# Changing an antibody Fv against an Azospirillum ABM domain-containing protein

The target is an ABM domain-containing protein from an unclassified Azospirillum.

Target sequence: MTIPDIVITATIEAVPGKDAELAQALDTLCAATRREPGCRTFRAMRVRGQPGRFVLWEHFADQEAFDAHLRMEHTRAYFALGLARETTPLRHEPLVA

Starting Fv, with heavy (H:) and light (L:) chains each numbered sequentially: VH: QVQLQQSRAELARPGASVKMSCKASGYNFTYYDIQWVKQRPGQALEWIGYIYTNSGDTKNNQKFKDKATLTADKSSSTAYMQLSSLTSDDSAVYYCARWDIINSYWGQGTTLTVSS VL: DIVLTQSPAILSVTPGDSVSLSCRASQSVKIHLHWYQQRSHESPRLLITYGWLLRSGIPSRFSGNGSGTDFTLNINSVETEDFGMYFCQQSSSTPYTFGGGTKLEIK

Predicted complex (target, then binder):
């Protein structure tokens, strides 16, 4: 049996007044995370019509890959900036086409 | 905002059963599991199990498999825990919680007192 | 079952002191170790997840480190609101388990 992929969407709300900084930090985080061996997808998107709200699409090969992501310096640096007041993740199961 | 509102305190006699509730609001109930946790006075918390609110499937601590039955009602966004064959060891505060990848939301607790 | 052993059981301090609380797991929980505060008559409050990640709304005087079996919660310059119980919890494998707690009390 293969270990299931880790597929997450996260809704992220910026600290008031930090929309632009959060967007830049997410852009930096995405670029670095996509270079991780176990990362399959890592993309940030603005929620249309809702300033300061973003969606982050995450796809890691397995739990080990996700755990490794949480240990990466770029991940720690992102959280250290304190730019998100709320992050709401949701785990997904891929559909079969 | 995510809120878990638990049912009021229960007083029961040994051998009885009780069913307590945990009503969720502020999010889509079927998207997240509901955890149940026991805490006797002055003791560590004990994990009872969780329920997949969408399917009704459960994952239970073996210690509680014959003690606690977990159910959920999607239409009312409410999770339930039934405790059976009560003894004084079942006297505790019981919490429901929603744990996701990064967040942890807890109900206020339901106190159960089992007195002979 | 993974046993979490917390030490010390009681930590008596004066406000302004800095302290470290220990949690040791009977087998590796990798990064899946979480720290909770519980004040009298309240529900637990998540402070730190994944051993290190400070949660939104938690003061920066709290920090965590460790992985595998040895984890530490640090409180820099304890404030009066910090007195209470502290538990570690693992979510590496079921059954999920909690430590026995450390009571932080005023000297």
């Amino acid at each position: 049996m293969t270990i299931p992929d880790i597929v997450i969407t996260a809704t992220i709300e910026a600290v008031p007044g930090k929309d632009a900084e959060l967007a830049q930090a997410l852009d930096t985080l995405c670029a670095a995370t996509r270079r991780e061996p176990g990362c399959r997808t890592f993309r940030a998107m603005r929620v249309r019509g809702q300033p300061g709200r973003f969606v982050l699409w995450e796809h890691f090969a397995d739990q080990e890959a996700f755990d490794a992501h949480l240990r990466m310096e770029h991940t720690r640096a992102y959280f250290a900036l304190g730019l998100a007041r709320e992050t709401t993740p949701l785990r997904h199961e891929p559909l079969v086409a | 905002q995510v809120q878990l509102q638990q049912s009021r305190a229960e007083l029961a006699r040994p051998g009885a059963s009780v069913k307590m509730s945990c009503k969720a609001s502020g999010y889509n109930f079927t998207y997240y599991d509901i955890q149940w946790v026991k805490q006797r006075p002055g003791q560590a918390l004990e994990w009872i199990g969780y329920i997949y609110t969408n399917s009704g499937d459960t994952k239970n601590n073996q210690k509680f498999k014959d003690k606690a039955t977990l159910t959920a009602d999607k239409s009312s966004s409410t999770a339930y825990m039934q405790l059976s064959s009560l003894t004084s060891d079942d006297s505790a505060v019981y919490y429901c919680a929603r744990w996701d990848i990064i967040n942890s939301y807890w109900g206020q607790g339901t106190t159960l007192t089992v007195s002979s | 079952d993974i046993v979490l052993t917390q030490s010390p059981a009681i930590l008596s301090v004066t406000p302004g002191d800095s302290v470290s609380l220990s949690c040791r797991a009977s087998q590796s929980v990798k990064i899946h170790l979480h720290w909770y505060q519980q004040r009298s008559h309240e529900s637990p409050r998540l402070l730190i997840t994944y051993g290190w990640l400070l949660r939104s709304g938690i003061p920066s005087r709290f920090s965590g480190n460790g992985s595998g079996t040895d984890f530490t919660l640090n409180i820099n310059s304890v404030e009066t609101e910090d007195f209470g119980m502290y538990f570690c919890q693992q979510s590496s494998s079921t059954p999920y388990t909690f430590g026995g707690g450390t009571k932080l009390e005023i000297k």

All structures and binding changes described here are computed predictions, not measurements.

## H:Y32->F, H:I101->V, L:I31->F and L:W52->R

What this variant does to predicted binding, relative to the starting design, is reduce it sharply. In the parent sequence, H:Y32 and L:W52 hydrogen-bond to the target backbone at P89 and L70, respectively. H:I101 rests against target I8, F66 and P89, and L:I31 against the helical residues D67, L70 and R71. Phenylalanine lacks tyrosine's hydroxyl, and arginine may be repelled by target R76, but the variant cannot be placed reliably enough to assign blame.

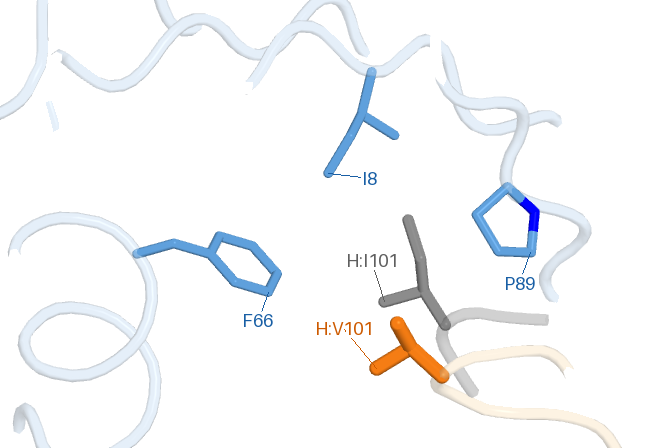
H:I101->V overlaid on the parent pose near target I8, F66 and P89, with the old side chain gray, the new one orange and target residues blue. Dashes in these pictures mark polar contacts in a single prediction; the description keeps to bonds found in a majority of the models.

## H:Y32->E, L:K30->S, L:Y50->R and L:L53->Y

Once these changes are introduced, the modelled interaction weakens greatly. In the parent's CDR-L2, L:Y50 covers target L70 and L:L53 covers F79, while H:Y32 in CDR-H1 lies against L90. No dependable complex emerges, though putting charges where aromatic rings meet leucines is a plausible cost.

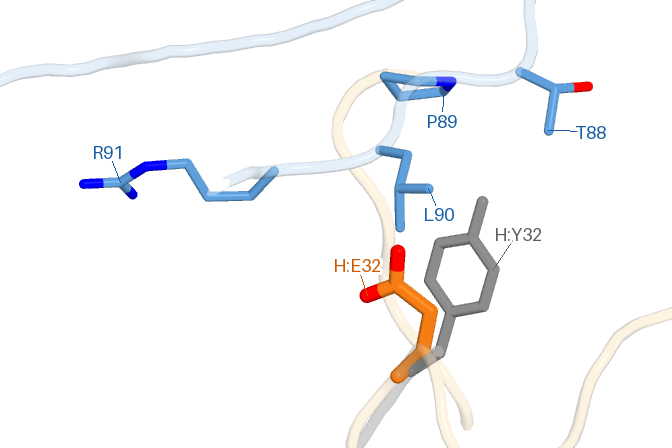
H:Y32->E overlaid on the parent pose, beside target T88, P89, L90 and R91.

## H:Y31->D and H:I102->L

These changes seem to help predicted binding, and the variant becomes the parent sequence. In CDR-H3, H:L102 keeps isoleucine's contact with target P89 and also reaches T87. Leucine branches farther from the backbone, which may fit this strand better. In CDR-H1, H:D31 touches target L90 as tyrosine did, so that contact needs no ring. The added packing points to leucine, but neither change is tested alone.

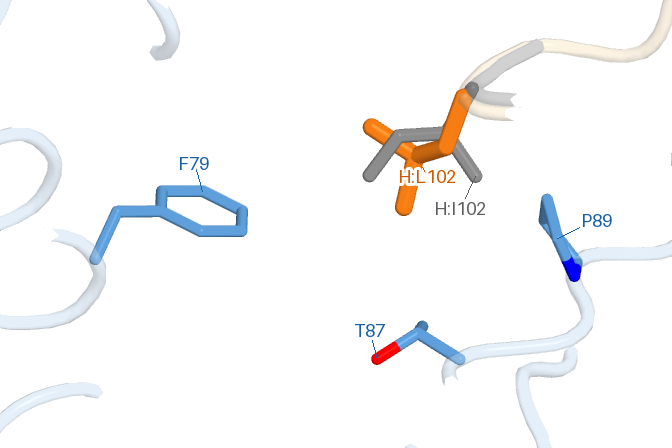
H:I102->L with target F79, T87 and P89.

## H:D100->G and H:L102->I

What this pair does to computed binding is reduce it severely. Glycine gives up the contact H:D100 makes with target P89 and may also loosen CDR-H3. The restored H:I102 touches both T87 and P89 here, so reaching T87 is not unique to leucine. That makes glycine the likelier culprit.

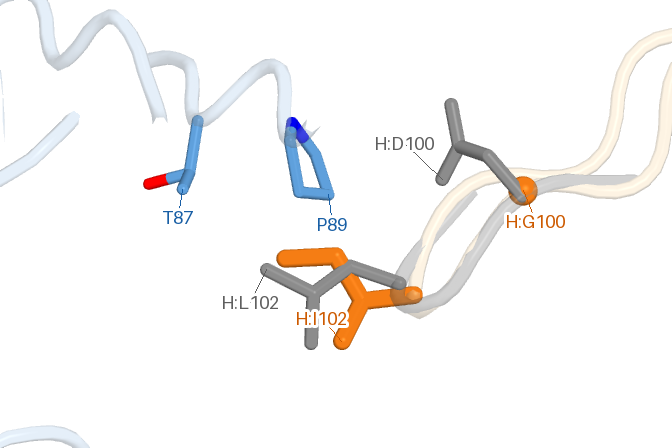
H:L102->I and H:D100->G with target T87 and P89.

## H:I101->M, H:Y105->M, L:I31->H and L:S56->D

With these changes in place, the predicted interaction weakens greatly. Methionine makes the side chain at H:101 more flexible, and histidine puts a polar ring where L:I31 meets the target helix. In the parent sequence, H:Y105 only grazes target E86, and L:S56 brushes A84 and R85. The variant's position on the target is uncertain, leaving the cause open.

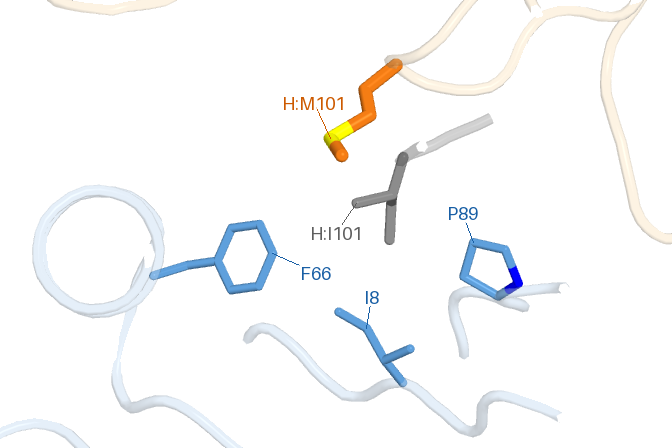
H:I101->M overlaid on the parent pose, near target I8, F66 and P89.

## H:Y32->F and L:L53->I

This pair seems to hurt predicted binding. H:F32 still lies against target L90 but, lacking the hydroxyl, loses the hydrogen bond to the P89 backbone. L:I53 keeps leucine's contact with target F79. The missing bond is the simplest explanation, although the two changes are not separated.

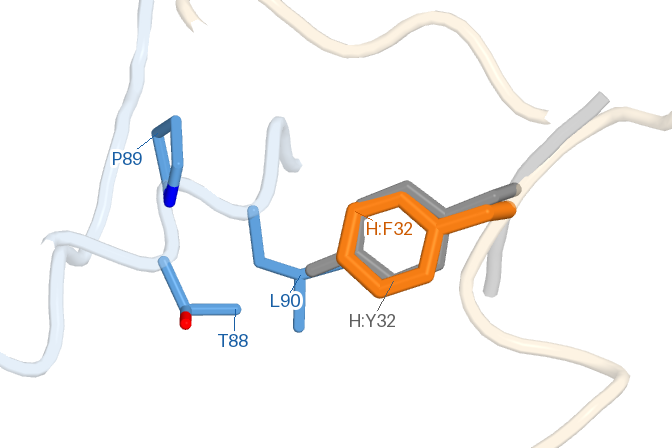
H:Y32->F with target T88, P89 and L90.

## H:D31->W, L:Y50->L, L:L53->F and L:S56->W

The effect of this variant on modelled binding is a large reduction. Some contacts grow: L:F53 spreads from target F79 to L70 and T75, L:W56 reaches V15 and R85, and H:Y105 gains a hydrogen bond to E86. H:W31 stays on L90.

However, L:L50 scarcely reaches target L70, and the unchanged L:W52 loses both its bond to the L70 backbone and its contact with F79. The reshaped CDR-L2 probably sits less well on the helices, a cost the new contacts do not repay.

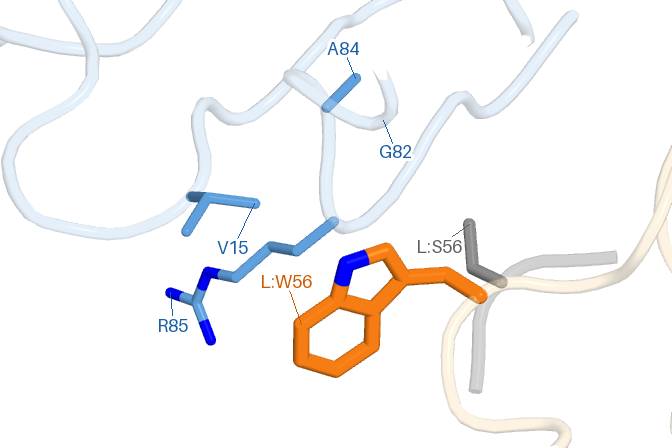
L:S56->W with target V15, G82, A84 and R85.

## H:Y32->L and H:L102->V

Once these two changes are made, the computed interaction weakens sharply. Leucine cannot supply the hydrogen bond from H:Y32 to target P89, and valine has less reach toward T87 and P89 than H:L102. Both could loosen the hold on the same strand, but there is no trustworthy bound structure to confirm it.

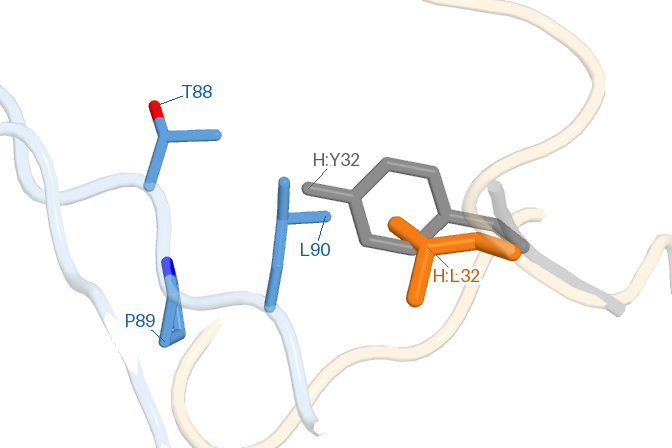
H:Y32->L with target T88, P89 and L90.

## H:D31->M, H:N103->S, L:K30->Y and L:S56->Y

These changes seem to hurt predicted binding badly. In the parent sequence, H:N103 of CDR-H3 hydrogen-bonds to the backbone of target T87, and serine may be too short to do so. The tyrosines add bulk at the rim, where L:K30 skims target D67 and L:S56 skims A84 and R85. Without a reliable placement, the individual effects remain unknown.

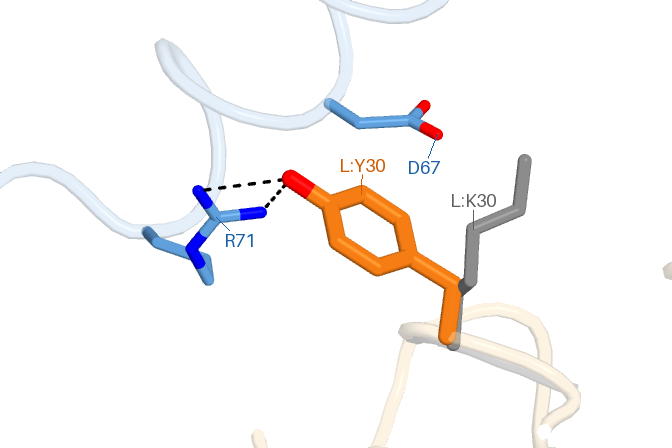
L:K30->Y with target D67 and R71.

## H:I101->K, H:L102->R, H:N103->A and H:Y105->R

What this variant does to expected binding is cut it drastically. CDR-H3 trades its hydrophobic side chains around target P89 for positive charges and loses the asparagine that bonds to T87. The complex is poorly defined, but repulsion is a reasonable suspicion, since this target strand carries R85 and R91.

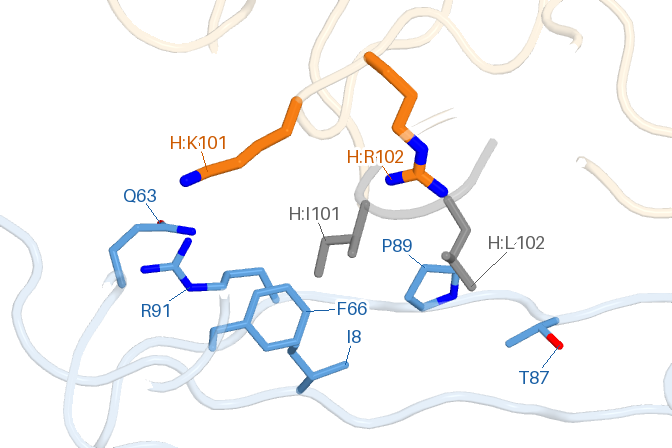
H:I101->K and H:L102->R overlaid on the parent pose, among target I8, F66, T87, P89 and R91.

## H:I101->D, L:W52->E, L:L53->I and L:R55->K

Once these changes are introduced, the predicted interaction strengthens, and the variant becomes the parent sequence. H:D101 lets go of target I8 and F66, keeps P89 and forms a salt bridge with R91. L:E52 exchanges tryptophan's bond to the L70 backbone and its F79 contact for salt bridges with target R71 and R76. L:I53 stays on F79, and neither side chain at L:55 holds a lasting contact.

Nearby, L:H32 gains contact with target Q63, the L:Y50 backbone hydrogen-bonds to R71, and L:S56 bonds to the A84 backbone. Pairing acids with the target's arginines is the likely benefit, though no single change can be credited.

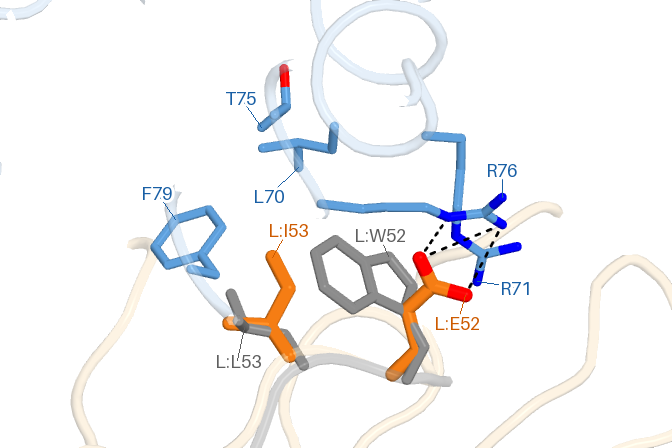
L:W52->E and L:L53->I with target L70, R71, T75, R76 and F79.

## H:D100->N and L:E52->Y

This pair seems to hurt computed binding. L:Y52 bonds to the target L70 backbone and lies against L70, R76 and F79, but the salt bridges to R71 and R76 disappear. H:N100 stays on P89. Elsewhere, L:S56 gains a bond to the R85 backbone, while H:Y32 loses its packing against P89 and L:H32 leaves Q63. Both changes remove negative charge, which may matter on this arginine-rich surface.

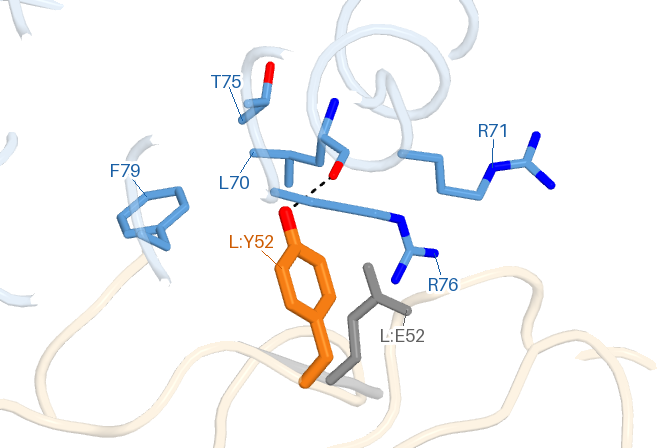
L:E52->Y with target L70, R71, T75, R76 and F79.

## H:T53->P, H:N54->D, H:S55->D and L:E52->W

What this variant does to predicted binding is essentially nothing, so the parent sequence stays. The three CDR-H2 positions have no persistent target contact before or after. L:W52 replaces the salt bridges with a bond to the target L70 backbone and packing against T75, R76 and F79. L:Y50 gains F66 but loses its bond to R71, and the links from L:H32 to Q63 and L:S56 to A84 also go.

Tryptophan may be a fair substitute for glutamate, or the added aspartates may compensate from a distance. Either way, the salt bridges at L:52 appear replaceable in this setting.

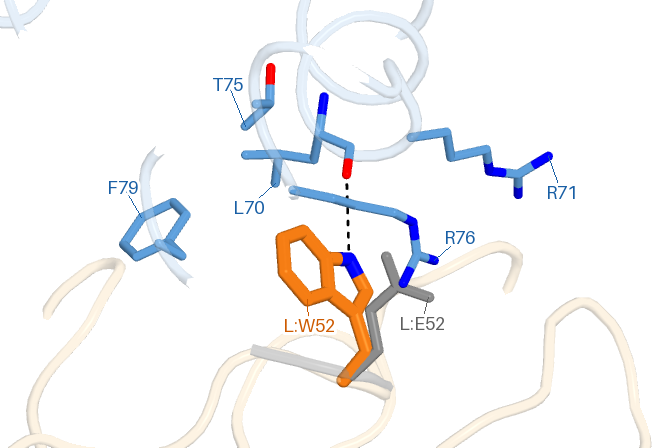
L:E52->W with target L70, R71, T75, R76 and F79.

## L:K30->R, L:H32->L, L:I53->M and L:S56->W

With these changes made, the modelled interaction weakens. In CDR-L1, L:R30 gains a salt bridge to target D67, but L:L32 loses histidine's hydrogen bond to D67 and its packing on Q63 and D67. L:W56 trades the A84 backbone bond for contact with V15, G82 and R85. L:M53 remains on F79, and H:D101 adds packing against R91. The lost hydrogen bonds plausibly outweigh these gains.

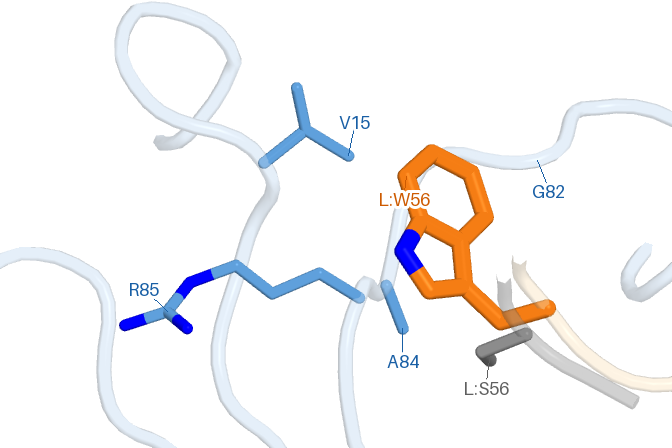
L:S56->W with target V15, G82, A84 and R85.

## H:D31->E and H:L102->T

These changes seem to hurt expected binding. H:E31 keeps both the charge and the contact with target L90. H:T102 stays on P89 but swaps packing against T87 for a hydrogen bond to its backbone, while L:I53 picks up L70. A hydroxyl must shed water to form such a bond, so it may not make up for leucine's larger nonpolar surface.

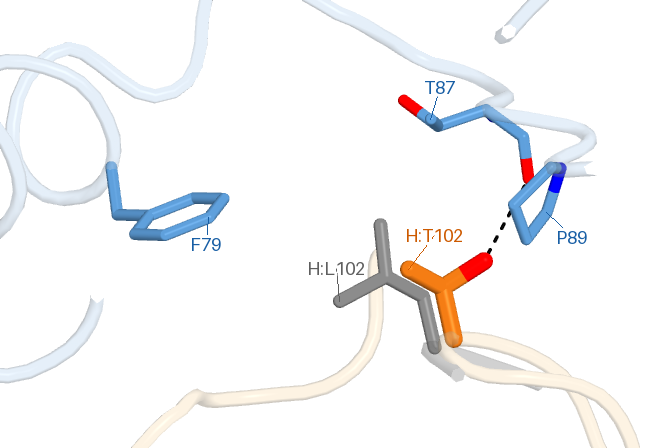
H:L102->T with target F79, T87 and P89.

## L:I31->Y, L:Y50->Q, L:G51->Y and L:E52->K

The effect of this variant on predicted binding is a steep drop. Lysine reverses the charge that pairs with target R71 and R76, and glutamine removes the ring covering L70. The tyrosines may crowd the helix, particularly where L:G51 just reaches R71. These remain inferences from the parent structure, because the variant has no well-defined bound position.

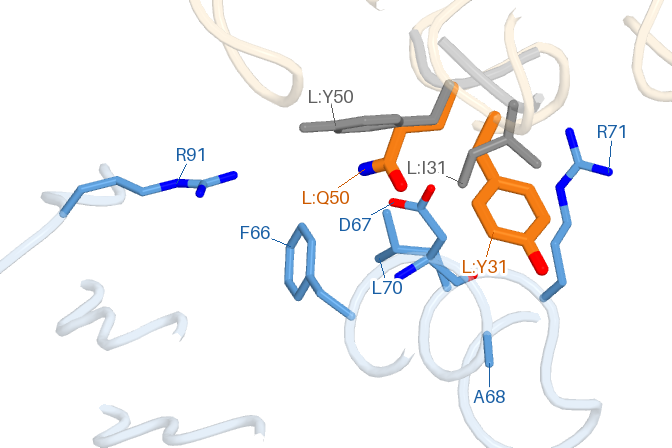
L:Y50->Q and L:I31->Y overlaid on the parent pose, near target F66, D67, L70 and R71.

## What this target wants from a binder

The best design carries H:Y31->D, H:I101->D, H:I102->L, L:W52->E, L:L53->I and L:R55->K. It is predicted to bind better than the start, with a confidently modelled interface.

Final sequence: VH: QVQLQQSRAELARPGASVKMSCKASGYNFTDYDIQWVKQRPGQALEWIGYIYTNSGDTKNNQKFKDKATLTADKSSSTAYMQLSSLTSDDSAVYYCARWDDLNSYWGQGTTLTVSS VL: DIVLTQSPAILSVTPGDSVSLSCRASQSVKIHLHWYQQRSHESPRLLITYGEILKSGIPSRFSGNGSGTDFTLNINSVETEDFGMYFCQQSSSTPYTFGGGTKLEIK

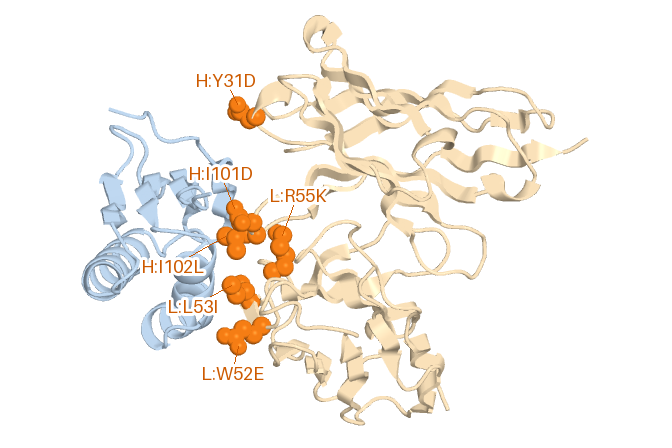
The whole final complex, with the target pale blue, the binder pale orange and side chains that differ from the start as orange spheres.

Along the target strand from T87 to R91, the predictions favor backbone hydrogen bonds from H:Y32 and H:N103, with H:D100 and the nonpolar H:L102 against P89. They also favor an acid at H:101 to meet R91. Several side chains at H:31 can reach L90, and aspartate is the one retained.

On the target helices, they favor L:I31 and L:Y50 over L70, L:H32 bonding to D67, and an aliphatic side chain at L:53 against F79. Glutamate at L:52 suits R71 and R76, although tryptophan does about as well alongside an altered CDR-H2. At the rim, the small, polar L:S56 suits the A84 backbone.

The predictions disfavor adding positive charge near the target's arginines, removing the H:Y32 hydroxyl, shrinking the CDR-H3 side chains at H:100, H:102 and H:103, and placing large aromatics at L:56. Because every variant combines changes, each of these preferences is an inference from the combinations tried.